# A nanobody against a Roadblock/LAMTOR2 domain protein

The starting design is a nanobody (VHH) modelled with all three of its CDR loops against an acidic, mostly helical patch on a Roadblock/LAMTOR2 domain-containing protein from Streptomycetaceae. The structures and binding effects described here come from computation, and only experiments could confirm them.

Target sequence: MTMPDGANETWYLAPITEIPGVRHALLMTLDGMVQARSENLSADDADGVAAMTSALHAASRAAVIPALGAAADTPIETVTVKVAEGTYMVMPAGANTLIAAAGDDSMHMGVVVHMMARQAKKLGEQHMSVSARSHDGAS

Starting nanobody: QVQLQESGGGLVQPGGSLRLSCAASGSTFLIVTMGWYRQAPGKQRELVAAISVSGRTEYADSVKGRFTISRDNAKNTVYLQMNSLKPEDTAVYYCTARRLFERDPYWGQGTQVTVSS

The predicted pose of the binder on its target:
């Protein structure tokens, strides 16, 4: 049986989704390929969210370069969209990867942001230590 | 509210081809799944093919290799290329579309496909 522990990115999302108020979490590539999704997010819905998140990330980068005088390759640290119903947050989780979480208005933002950053750091460390080159071979 | 308009149905001989089209209009933001179901007289409606916004596809076993689903996301339009048609493909074909996070899909009015000598 060949489900490598390092490839089970759903496990990396569990600490985030266990936080009260968090509804969904997603791990994806910058170009919108879903790598892992939380249990209550269907494959088709995850595809839709990933496509929109990729566009959101790209548009956010395009805006901050002229607005802040940032370098063309500046990394985005976070994107946060807050509405009355809750918050959607996106941050890097490795060189070509984003982690995202959506939660309702009961969600403790500081707790969720901290856990997302912690899990993103774990993913970066795991990819560096096992070093697999197949993560973006499709085009 | 999403409105679905099918086109391309008709009468064709066995072995022939048809291409169905279905355009979605109205509140079409974030249609994550589009697809086709069919219903022959006296039978239950069955999935024929579905396609996600990312291009991921699913086919009924009975049509694999003969039918190809595709979509144009900019036009919110789904297509079904039906090749090597058989009399058992005769049915009313219904277009479906489902928006992000909605439970139930929207349905078109259906288009008749008849495969007969």

Residues are numbered sequentially along each chain, with no antibody numbering scheme.

The patch centres on the target's helical residues from A43 to M52. In CDR1, L30 rests on target M52, while V32 and T33 meet target D44. In CDR2, S52, V53 and S54 gather around target D47, and R56 reaches target A43, D44 and D47. In CDR3, R98 pairs with target D45, and L100 and F101 lie against that aspartate and the nearby target V49.

Each step mutates the baseline, meaning the best design so far, and is compared with it.

## The middle of CDR3

The mutation F101->K is predicted to weaken binding greatly. In the baseline, the phenylalanine lies against the target's H24, L41, D45 and V49, and its backbone hydrogen-bonds to D45. The lysine variant has no reliable modelled position on the target. A positive charge might seem suited to an acidic patch, but this spot is partly hydrophobic, and a slender lysine probably cannot replace the ring's broad surface.

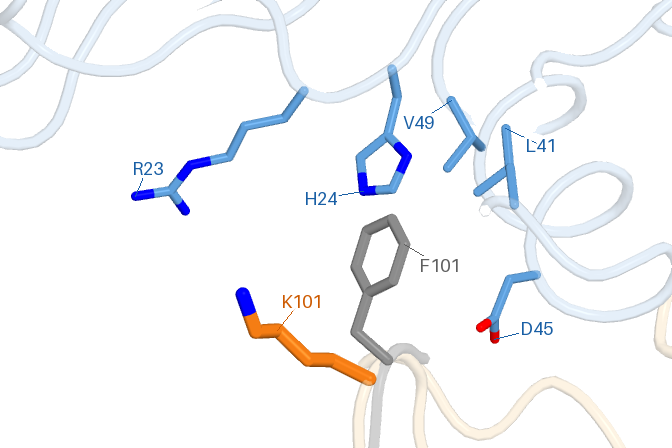
F101->K laid onto the baseline pose near target H24, L41, D45 and V49, with the old side chain gray, the new one orange and target residues blue. Here and below, any dashes link polar atoms that lie close in one sampled model; the discussion ignores those that don't recur across predictions.

Next door, L100->K is also predicted to bind far worse. The leucine covers part of target D45 and V49, whereas the lysine variant cannot be placed with confidence. Despite the nearby carboxylate, the position seems to call for compact nonpolar packing more than for a complementary charge.

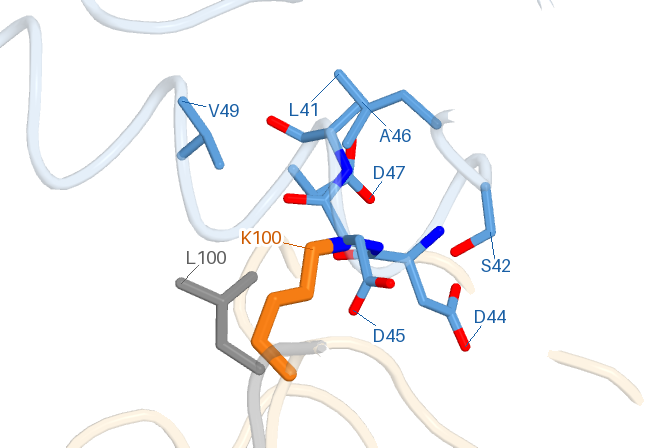
L100->K overlaid on the baseline pose, with target residues including D44, D45, D47 and V49.

With F101->L, predicted binding again weakens sharply. Leucine keeps the position hydrophobic, yet the model no longer settles on a binding mode. Hydrophobicity alone therefore appears insufficient: spanning the target's H24, L41 and V49 may require the size and flat face of an aromatic ring.

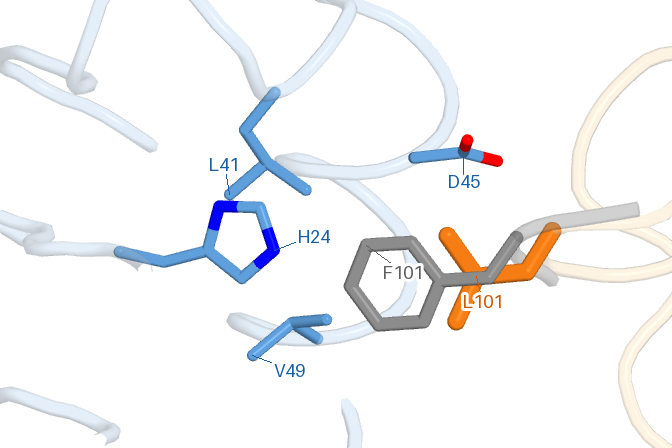
F101->L beside target H24, L41, D45 and V49.

## CDR2 and CDR3 around the aspartates

In CDR2, S52->Q is predicted to bind much worse. The serine hydroxyl forms a hydrogen bond to target D47, and with glutamine the complex becomes uncertain. Glutamine can donate hydrogen bonds too, but its amide sits farther from the backbone and probably overshoots a partner this close.

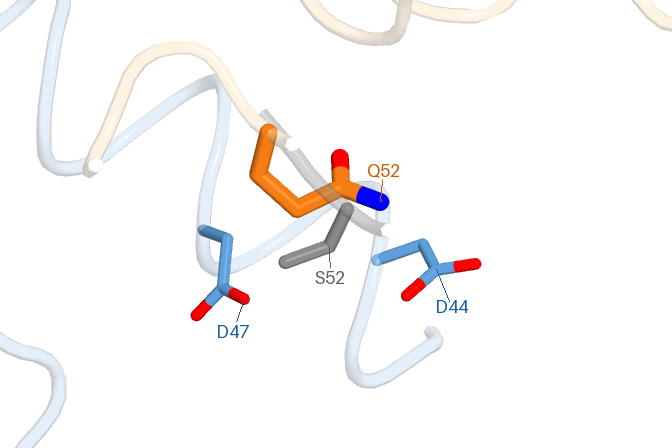
S52->Q with target D44 and D47.

R98->Q is predicted to weaken binding severely. The arginine forms a salt bridge with target D45, and the glutamine variant yields no dependable pose. Because glutamine is polar but neutral, the result suggests that the positive charge, perhaps together with arginine's reach, matters here.

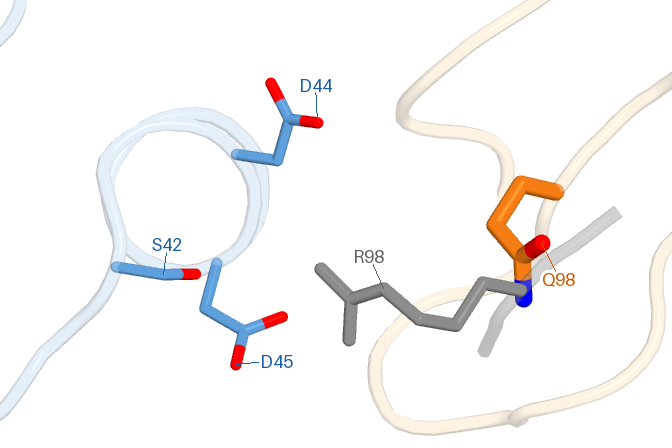
R98->Q near target S42, D44 and D45.

Farther along CDR3, P105->L is predicted to bind worse. The proline makes no lasting contact with the target, yet the leucine variant's placement is doubtful, so the contacts do not explain the result. Proline restricts the backbone and may help shape the loop that presents R98, L100 and F101.

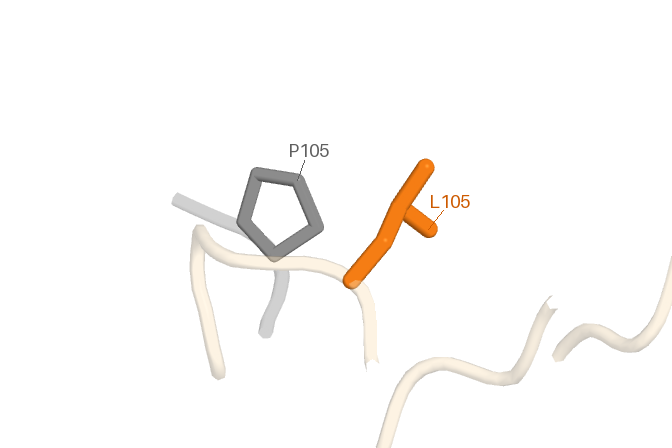
P105->L, with no target residue close enough to be drawn.

The step L100->F is predicted to weaken binding by a large margin. Leucine's contacts with target D45 and V49 give way to an unresolved pose. Both side chains are nonpolar, so shape is the likely difficulty, with a rigid ring fitting poorly where branched leucine sits against the helix.

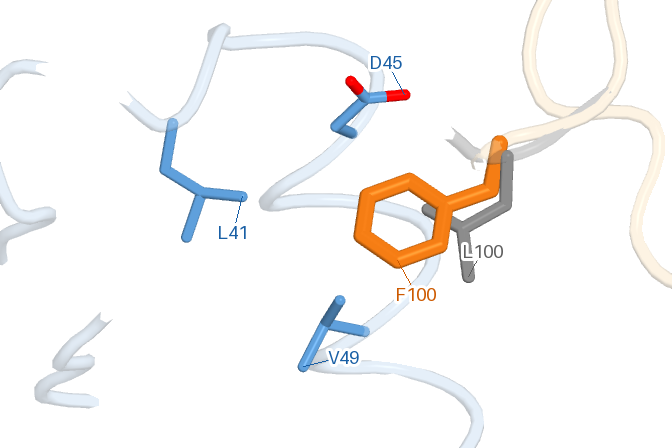
L100->F superimposed on the baseline pose beside target L41, D45 and V49.

For S54->H, the prediction is much weaker binding. The serine both touches target D47 and hydrogen-bonds to it, while the histidine variant finds no convincing arrangement. An imidazole ring is probably too bulky to reproduce the close approach of a small hydroxyl.

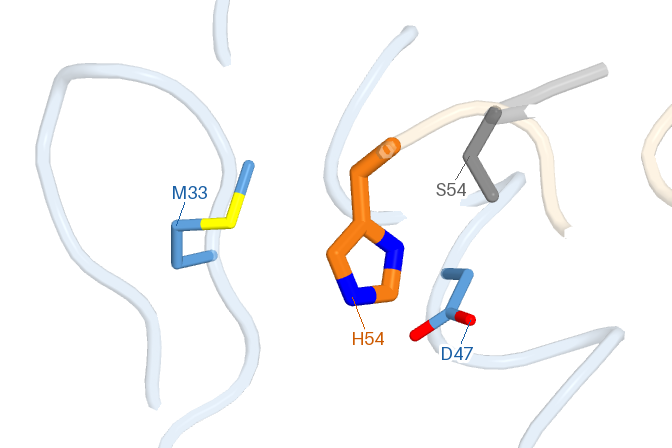
S54->H near target M33 and D47.

F101->T is predicted to bind far worse as well. No trustworthy pose emerges to replace the ring's contacts with target H24, L41, D45 and V49. The backbone hydrogen bond is chemically available to lysine, leucine and threonine alike, so their shared outcome points to the phenylalanine side chain as the important feature.

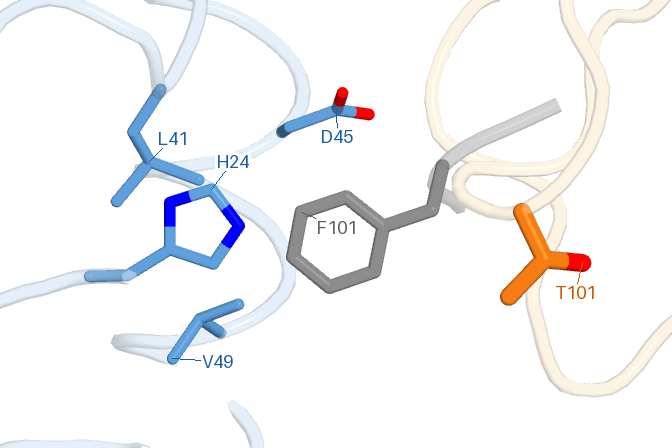
F101->T placed on the baseline pose among target H24, L41, D45 and V49.

## The D44 and D47 face and its surroundings

In CDR1, T33->K is predicted to strengthen binding, and the variant becomes the baseline. Threonine offers target D44 a hydrogen bond, whereas lysine packs against that residue and forms a salt bridge with it. Binder L30 also gains contact with target G48. The likely benefit is charge pairing, and unlike the lysines at 100 and 101, this one displaces no large hydrophobic side chain.

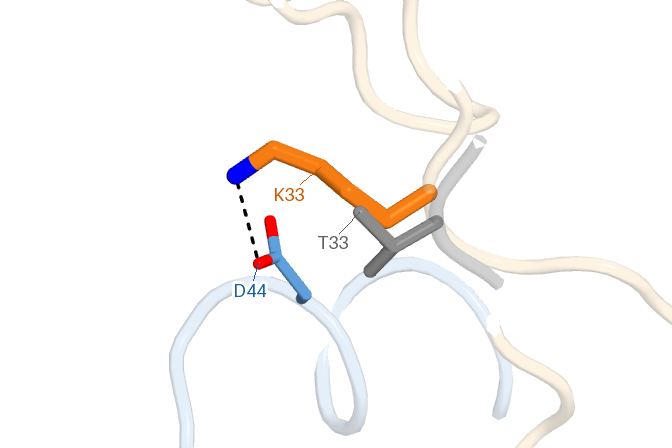
T33->K beside target D44.

On this K33 baseline, R56->T is predicted to weaken binding greatly. The arginine rests against target A43 and forms salt bridges with both D44 and D47. Threonine has neither the length nor the charge to link these carboxylates, which probably explains why the variant cannot be docked reliably.

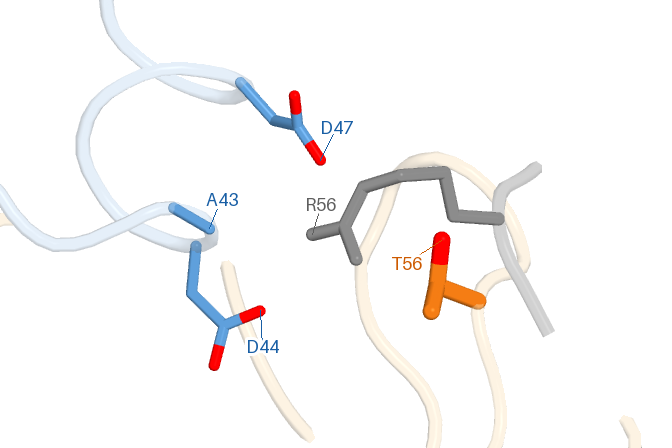
R56->T with target A43, D44 and D47.

S54->T is predicted to bind worse. Threonine keeps the serine's packing and hydrogen bond with target D47 and adds a contact with target M33, so no lost interaction accounts for the decline. Taken with the histidine result, it suggests that this position has little room for anything larger than serine. An extra contact is not necessarily a favorable one.

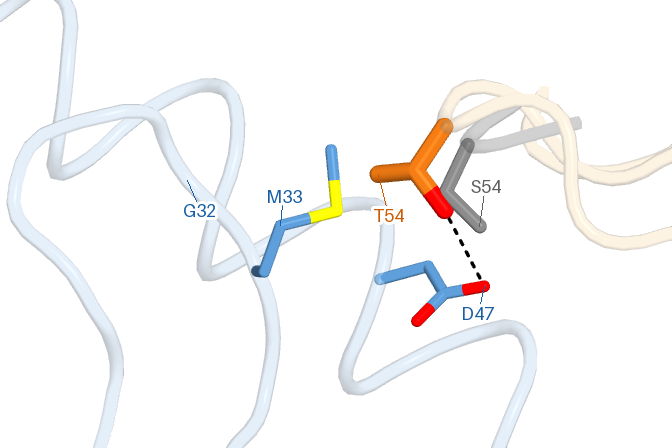
S54->T near target G32, M33 and D47.

With L100->D, the design is predicted to bind much worse. In the current baseline the leucine lies against target D45 and G48, and the aspartate variant has no well-defined pose. The mutation removes nonpolar surface and would put a negative charge beside D45, where repulsion is likely.

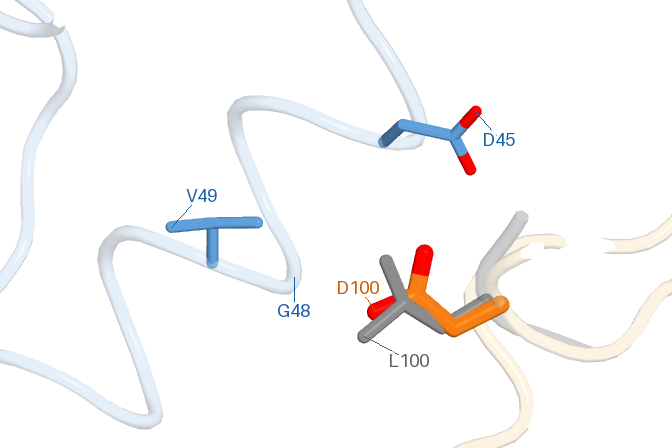
L100->D laid over the baseline pose next to target D45, G48 and V49.

S52->T is predicted to strengthen binding greatly, and it joins K33 in the baseline. Threonine retains the hydrogen bond to target D47 and now packs against both D44 and D47, although binder V53 loses its contact with D47. The added methyl group plausibly fills a small space while leaving the hydroxyl at serine's reach, which glutamine cannot do. The same substitution has the opposite predicted effect at position 54, showing how much the local surroundings matter.

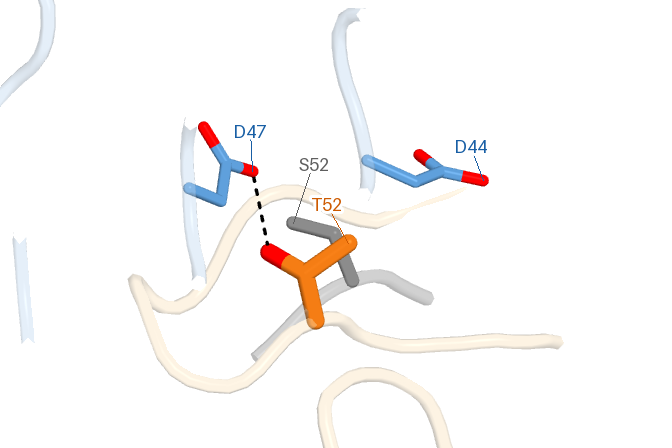
S52->T alongside target D44 and D47.

## CDR1 and the surface along the helix

L30->W is predicted to weaken binding substantially. Leucine touches target G48 and M52, while tryptophan keeps only M52. Binder F29 comes into contact with M52 and binder V32 with G48, suggesting that CDR1 shifts to accommodate the large ring. Those new contacts apparently do not make up for the leucine's fit.

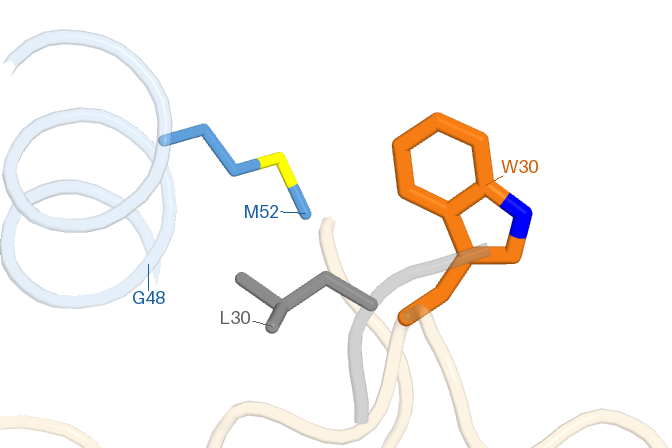
L30->W with target G48 and M52.

The reversal K33->T, made with T52 in place, is predicted to bind far worse. Lysine's packing and salt bridge with target D44 revert to a hydrogen bond. Binder L30 loses target G48, while binder F29 and V32 pick up target M52 and G48, respectively, much as in the tryptophan variant. Lysine is thus favored with either serine or threonine at 52, and it may help position CDR1 as well as pair with D44.

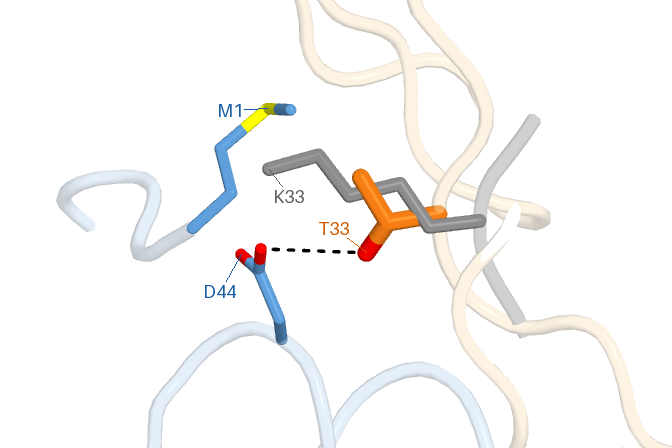
K33->T with target M1 and D44.

Repeated on the baseline carrying K33 and T52, L100->F is again predicted to weaken binding sharply. Leucine here contacts target D45, G48 and V49, and phenylalanine once more leaves the pose in doubt. The same result in both backgrounds supports a local limit on side-chain shape.

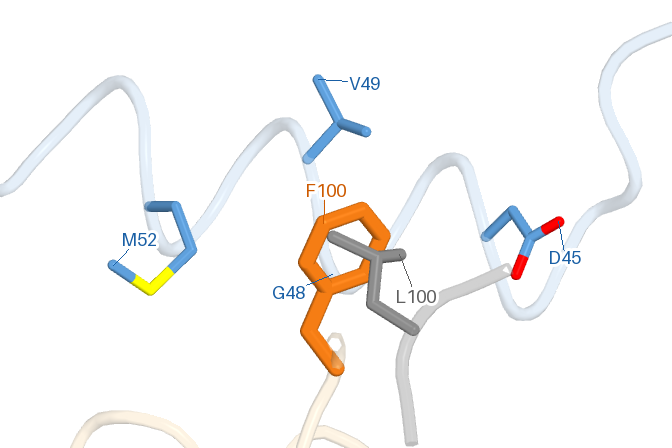
L100->F near target D45, G48, V49 and M52.

V53->A is predicted to bind much worse. In this baseline the valine rests on target A51, and trimming it to alanine leaves no credible model of the complex. The contact looks modest, but valine's branches may be needed to reach so small a partner, or to support the loop between T52 and S54.

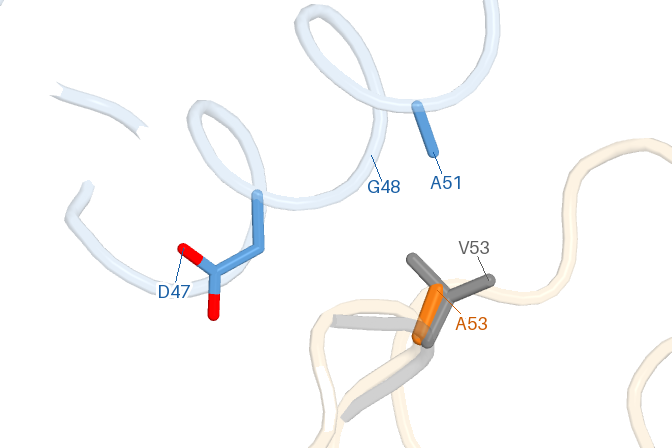
V53->A overlaid on the baseline pose beside target D47, G48 and A51.

## What the target favors

The best design carries T33->K/S52->T. It is predicted to bind far better than the starting nanobody, and its interface is modelled with confidence.

Final nanobody: QVQLQESGGGLVQPGGSLRLSCAASGSTFLIVKMGWYRQAPGKQRELVAAITVSGRTEYADSVKGRFTISRDNAKNTVYLQMNSLKPEDTAVYYCTARRLFERDPYWGQGTQVTVSS

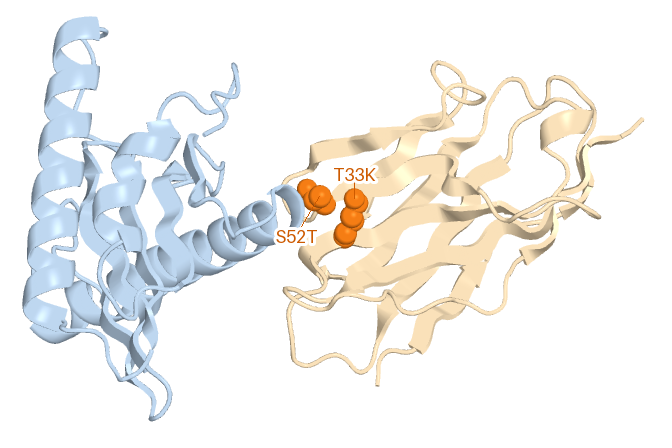
The whole final complex, with the target pale blue, the binder pale orange and the side chains that differ from the start as orange spheres.

The predictions favor long, positively charged side chains facing the target's aspartates: binder K33 at D44, R56 between D44 and D47, and R98 at D45. Closer to target D47, they favor short hydroxyl side chains, with threonine at binder position 52 and serine at 54.

Around this polar centre, the models favor nonpolar residues of particular shapes. Binder F101 spans target H24, L41, D45 and V49, while L100 fits against D45, G48 and V49. Binder L30 covers target G48 and M52, and V53 meets target A51. Proline is preferred to leucine at binder position 105, possibly for the shape it gives CDR3.

The changes to avoid, according to these predictions, are replacing the salt-bridging residues with neutral ones, putting charge at 100 or 101, and giving up the aromatic ring at 101 or the branched side chain at 53. Rings at 30 and 100, a long side chain at 52 and extra bulk at 54 are disfavored too. On this acidic target, added positive charge is predicted to help where it reaches a carboxylate and leaves the hydrophobic packing intact.